# Side-chain replacements in a minibinder against a molybdopterin synthase sulfur carrier subunit

The starting design is an 89-residue helical minibinder that rests against the strands and loops of its target, the molybdopterin synthase sulfur carrier subunit from Agaricomycotina.

Target sequence: MKPITVLYFASIRTHLGIEQESFPAPSTLSKVKAEIVSRHPDDKTKSILEGCMWSVGDEMADEDEDGDKEIKGGVVVAVIPPVSGG

Starting design: NNSKKDQRRFLKIILKLLRKLDENGDIDEEEMEEIYKEEGVEYSEGQKEFLKRFLEVAKEALKEGKSPIAILDDLLEKGPEEFAKVASQ

A model of the two together, with the target as the first chain:
């Protein structure tokens, strides 16, 4: 089964020093977020993830509304911290 | 906060436009306006011009095989300050 690919944008990419990571499928956004924290348990990762936006399958997702929806193998999840204007 | 909410809304529109362009191979101004209407947004002329310019470049990237999310990543890498400013207009 194809994994779920997480793409890290902006400050989370810079902080982790990696552009992407593979996760077991199927999953949910809530489980993916929890697994990211498990693999990268530092306080800064937690802080960035609390403020970020998410996309699933080329659509913006909301943790509260979409956290339990199934994510199939081969789907891309993006972690998108807000960018600064200057 | 307002900056994050503005950016999320703008990203949602961008991804919808990219998916439509990817699925159909083209998108015209009427289709763009339908998406704005569906999402209940009223964009400034600057925001609309930004989106039109972006989609012209994105069309070529999609034809070369880039995914919508990869194109979005490139947008945010190349011009984060412009993106943030335009998203908040």
């Amino acid at each position: 089964m194809k994994p779920i690919t997480v793409l890290y944008f902006a400050s989370i990419r810079t902080h982790l020093g990696i552009e992407q990571e593979s996760f077991p499928a199927p999953s949910t956004l809530s489980k993916v977020k929890a697994e990211i924290v498990s693999r990268h348990p530092d306080d800064k990762t937690k802080s960035i993830l609390e403020g970020c936006m998410w996309s699933v399958g080329d659509e913006m997702a909301d943790e509260d509304e979409d956290g339990d929806k199934e994510i199939k193998g081969g789907v891309v999840v993006a972690v998108i911290p807000p960018v600064s204007g200057g | 906060n307002n900056s994050k909410k503005d950016q999320r809304r703008f990203l949602k529109i961008i991804l919808k436009l990219l998916r439509k362009l990817d699925e159909n191979g083209d998108i015209d101004e009427e289709e763009m306006e339908e998406i704005y209407k569906e999402e209940g947004v009223e964009y400034s002329e600057g925001q609309k011009e930004f989106l039109k310019r972006f989609l012209e470049v994105a069309k070529e990237a999609l034809k070369e095989g880039k995914s919508p999310i990869a194109i979005l990543d490139d947008l945010l890498e190349k011009g984060p300050e412009e993106f943030a400013k335009v998203a908040s207009q």

Binder helix 1 runs across target M53 and M60 to the acidic D58 and E59. Helix 4 covers target F9 and forms salt bridges with R13, while helix 5 meets the target's tail at V83 and G85. All structures and effects described here are predictions from a model, plausible but untested by experiment.

1. F54I/D73K/A84L replaces binder F54, which has no stable target contact, D73, which touches target F9 and pairs with R13, and A84, which grazes the tail. Predicted binding is greatly reduced relative to the starting design, the initial baseline. No reliable bound arrangement emerges. Lysine may repel target R13, although its effect is not isolated.

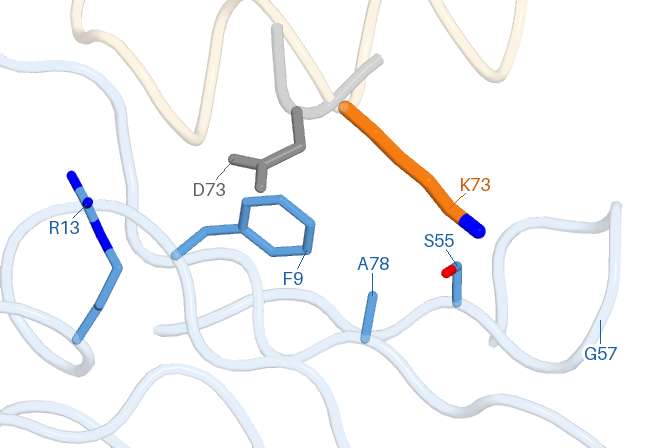
D73K near target F9 and R13, with the old side chain in gray, the new one in orange and target residues in blue. Throughout, dashed lines are the polar contacts of just the one model drawn; only those that persist from model to model count as bonds in the text.

2. R8E/L76V/E77Y changes binder residues that meet target M53, F9 and R13, respectively. The combination is expected to hurt binding. E8 still touches target M53, but V76 only brushes F9, and Y77 lies against R13 without a salt bridge. Thinner nonpolar packing and the lost charge pair could both contribute.

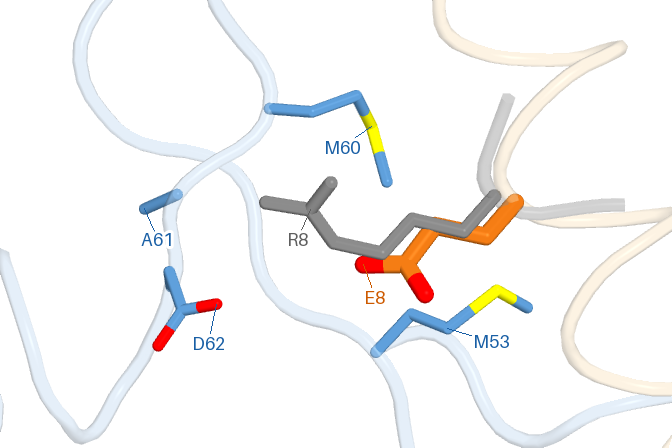
R8E beside target M53, M60, A61 and D62.

3. Q7E/L11D/E81S alters binder Q7, which hydrogen-bonds to the target's V83 backbone, L11, which rests on M53 and M60, and E81, which touches G85. It is predicted to be severely damaging, and the binder cannot be placed with confidence. Burying a charged aspartate against methionines is one likely cost.

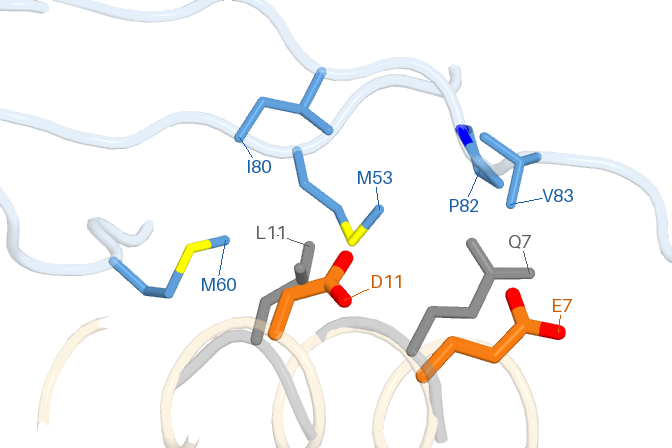
Q7E/L11D overlaid on the baseline pose, near target M53, M60, P82 and V83.

4. In L11F/K12R/E81G, the outgoing leucine contacts target M53 and M60, the lysine M60, and the glutamate G85. Predicted binding falls sharply. F11 and R12 keep the methionine contacts, and F11 also reaches target I80, but binder G81 and P80 disengage from the tail. Aromatic crowding or a glycine-loosened helix 5 may be responsible.

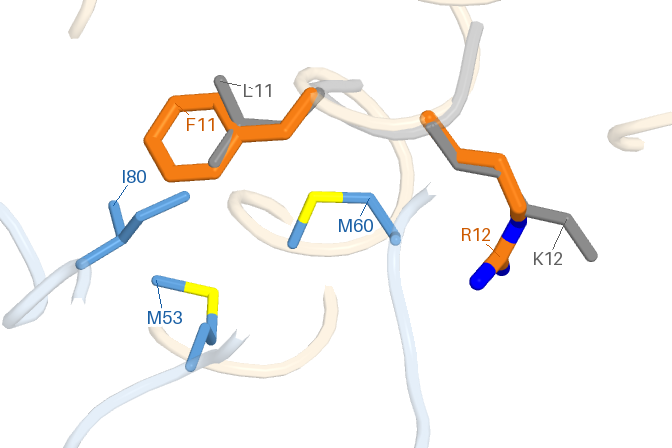
L11F/K12R with target M53, M60 and I80.

5. L15F enlarges the binder leucine lying along target D58, E59 and M60. This replacement is predicted to weaken binding greatly. No dependable pose results, suggesting that the rigid ring is hard to accommodate in the otherwise unchanged starting design.

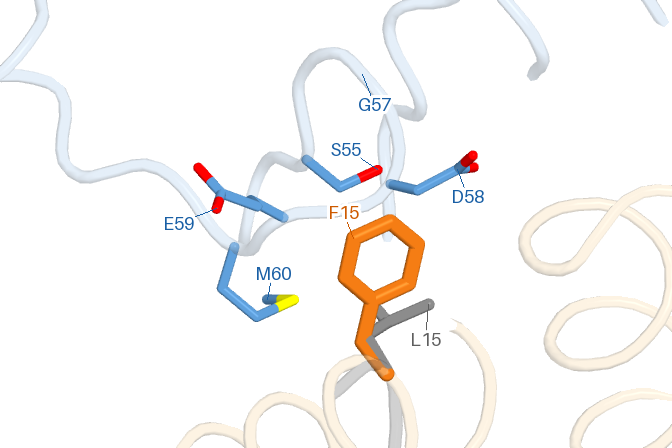
L15F superimposed on the baseline pose, beside target S55, D58, E59 and M60.

6. L11M/D73E/F83W replaces binder L11 on the target methionines, D73 at target F9 and R13, and F83 on target V83. Predicted binding is much reduced, and the placement becomes uncertain. Each replacement preserves its chemical class, so size or shape probably matters at one or more of these sites.

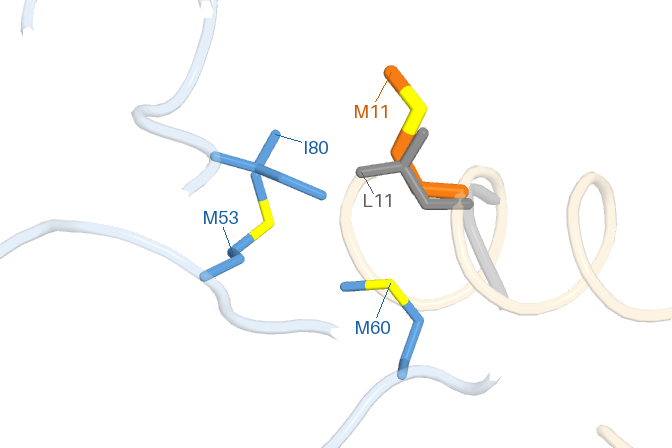
L11M laid onto the baseline pose, with target M53, M60 and I80.

7. Q7I/K12I/I69V changes binder Q7, which contacts target M53, P82 and V83, K12, which lies on M60, and I69, which meets F9 and A78. The variant is expected to hurt binding badly. It yields no trustworthy complex. Isoleucine cannot supply glutamine's side-chain hydrogen bond, and the shorter valine may leave a gap, but neither cost is tested alone.

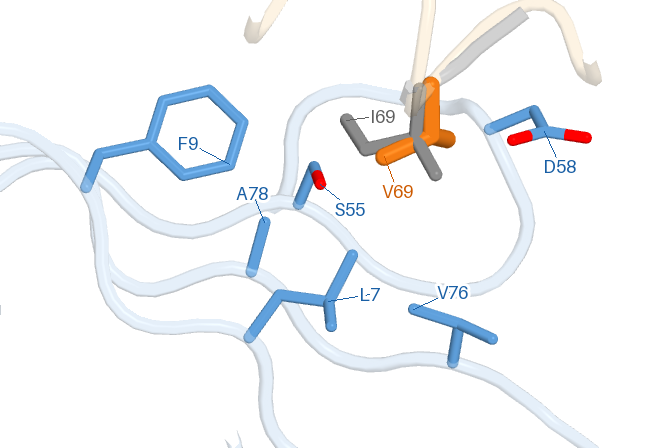
I69V overlaid on the baseline pose, near target L7, F9, V76 and A78.

8. R8F puts an aromatic ring in place of the binder arginine resting on target M53. Predicted binding drops steeply, leaving no reliable pose. No new contacts are therefore available to explain the result.

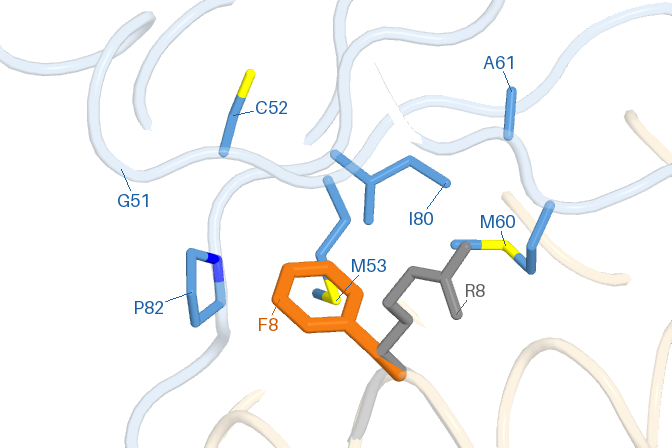
R8F superimposed on the baseline pose, near target M53, M60 and A61.

9. P80G removes the binder proline ring that touches target V83. The replacement is predicted to be tolerated, with binding essentially unchanged, and is not kept. G80 only skims target V83 and S84, while binder L76 gains contact with V83 and binder K85 with G85, perhaps in compensation.

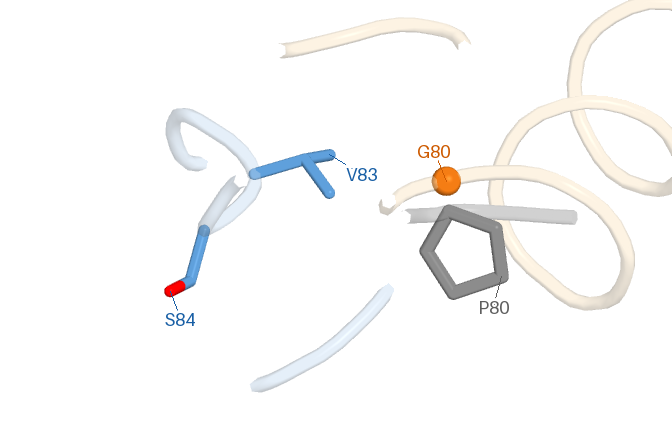
P80G beside target V83 and S84.

10. L15H introduces histidine where the binder leucine meets target D58, E59 and M60. It is predicted to be highly damaging, with no well-defined bound position. As with phenylalanine, a flat ring may fit poorly here in the starting background.

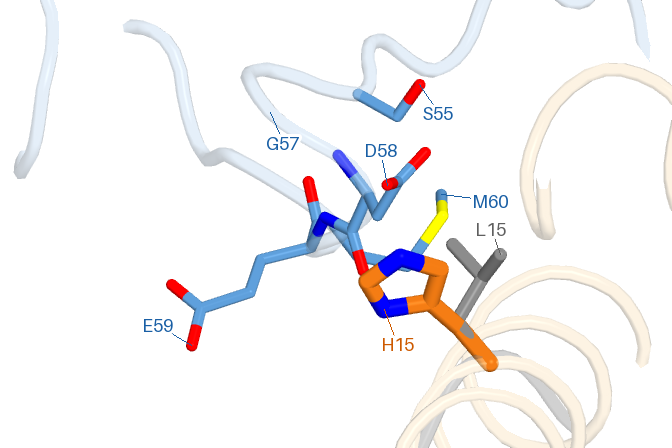
L15H laid onto the baseline pose, beside target S55, D58, E59 and M60.

11. G79E replaces a binder loop glycine, just before helix 5, that makes no persistent target contact. Predicted binding is improved, and this variant becomes the baseline. E79 also stays off the target, although binder K85 now touches target G85. The benefit may be indirect, through a less flexible loop that helps position helix 5.

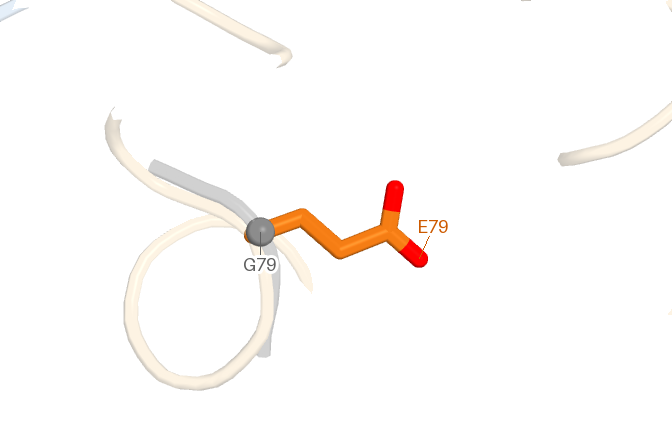
G79E, with no target residue close enough to be drawn.

12. Q7R/L11Y/L72I alters binder Q7, bonded to the target's V83 backbone, L11, which now touches I80 as well as the methionines, and L72, which sits on F9. A large loss of binding is predicted, and the binder has no reliable placement. Arginine and tyrosine may overfill the area around target M53, while isoleucine's branching could disturb packing at F9.

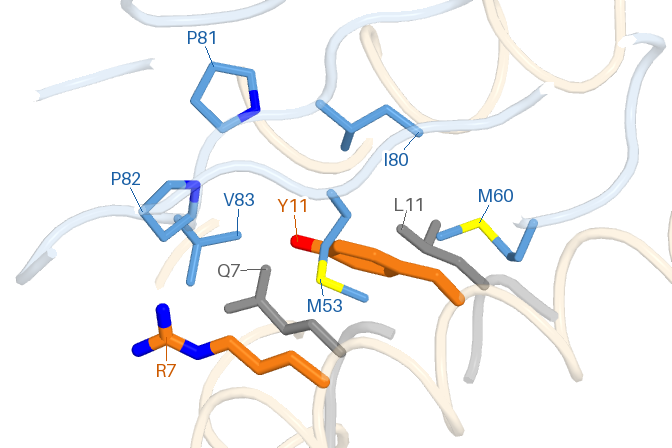
Q7R/L11Y with target M53, M60, I80, P82 and V83.

13. K4E/L76F/P80A replaces binder K4, which in the starting design hydrogen-bonds to the backbone of target G51 and C52, along with L76 on F9 and P80 on V83. The set is predicted to weaken binding severely. E4 retains only target P82, although F76 reaches F9, I80 and V83, and A80 keeps V83. Glutamate cannot donate lysine's hydrogen bonds, which may unsettle helix 1, where Q7 and R8 also lose contacts.

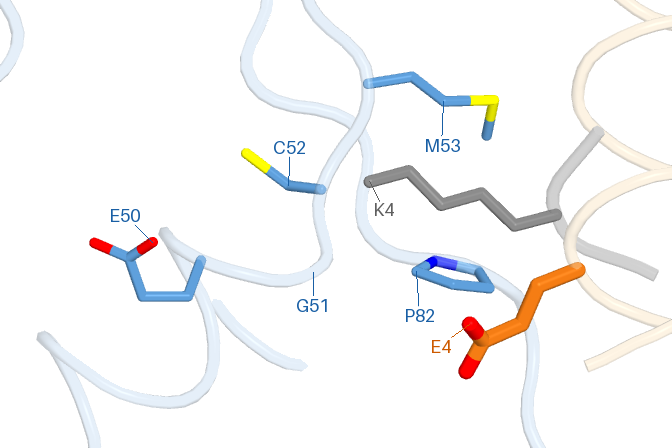
K4E near target E50, G51, C52, M53 and P82.

14. L11F/M32E/D73N changes binder L11, on target M53, M60 and I80, M32, which lacks steady target contact, and D73, the partner of R13. Predicted binding is greatly reduced. F11 keeps the same neighbors and E32 stays off the target, while N73 touches target L7 and F9 but loses the salt bridge. Binder K4, Q7 and P80 also shed contacts. Both the missing charge and the bulk at position 11 are plausible causes.

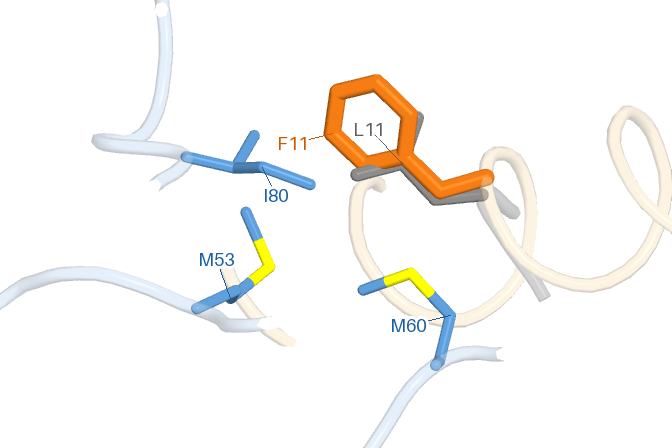
L11F against target M53, M60 and I80.

15. R8F/L15F/A70L replaces binder R8, now touching the target methionines and bonded to the A61 backbone, L15, on E59 and M60, and A70, without stable contact. The combination is predicted to strengthen binding and becomes the baseline. F8 lies against target M53, M60 and A61, F15 spans S55, D58, E59 and M60, and L70 grazes L7. Each phenylalanine alone is predicted to damage the starting design, so the rings may need each other around target M60, or may depend on binder L70 or E79.

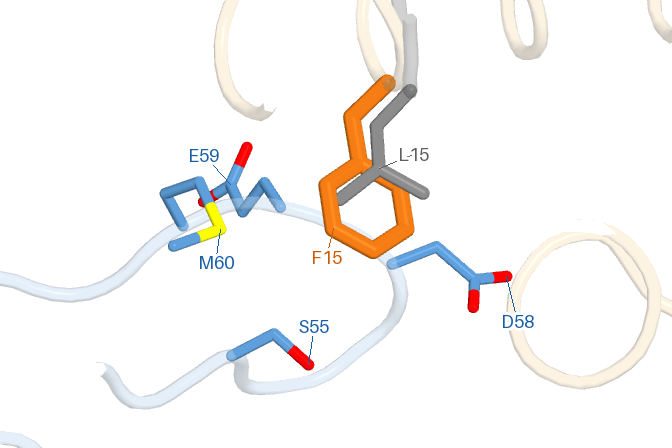
L15F with target S55, D58, E59 and M60.

16. L76A shortens a binder leucine that covers target F9. This is expected to hurt binding greatly, and the baseline stands. A76 makes no lasting target contact, and binder L72 also loses F9. The leucine's reach probably holds this nonpolar cluster together.

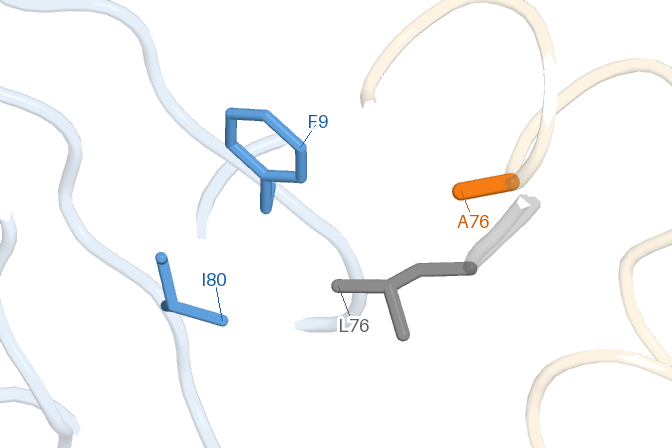
L76A beside target F9 and I80.

The best design is variant 15, which carries R8F/L15F/A70L/G79E. Its interface is modelled with confidence, and its predicted binding is greatly improved over the start.

Final sequence: NNSKKDQFRFLKIIFKLLRKLDENGDIDEEEMEEIYKEEGVEYSEGQKEFLKRFLEVAKEALKEGKSPILILDDLLEKEPEEFAKVASQ

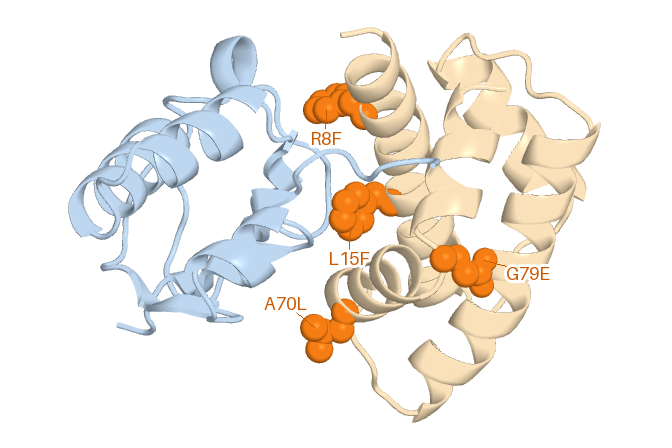
The final complex, with the target in pale blue, the binder in pale orange and side chains that differ from the start as orange spheres.

The predictions favor a binder that covers two nonpolar patches and borders them with polar partners. Over target M53 and M60, they favor leucine at binder position 11, flanked by F8 and F15, a pair predicted to help when introduced together with L70 in the E79 background. Over target F9, they favor the aliphatic binder residues I69, L72 and L76, with the clearest evidence for L76.

Around these patches, the favored design keeps hydrogen-bond donors at binder K4 and Q7 for the target backbone, acidic D73 and E77 for target R13, and basic R19 for target E59. Binder P80, F83 and A84 give target V83 a nonpolar surface, and glutamate is preferred to glycine in the preceding loop. The predictions argue against trimming L76 or adding a lone aromatic ring at position 8 or 15. They also disfavor replacing L11 or Q7 and removing the charges at 4, 73 or 77, although that evidence comes only from combined replacements.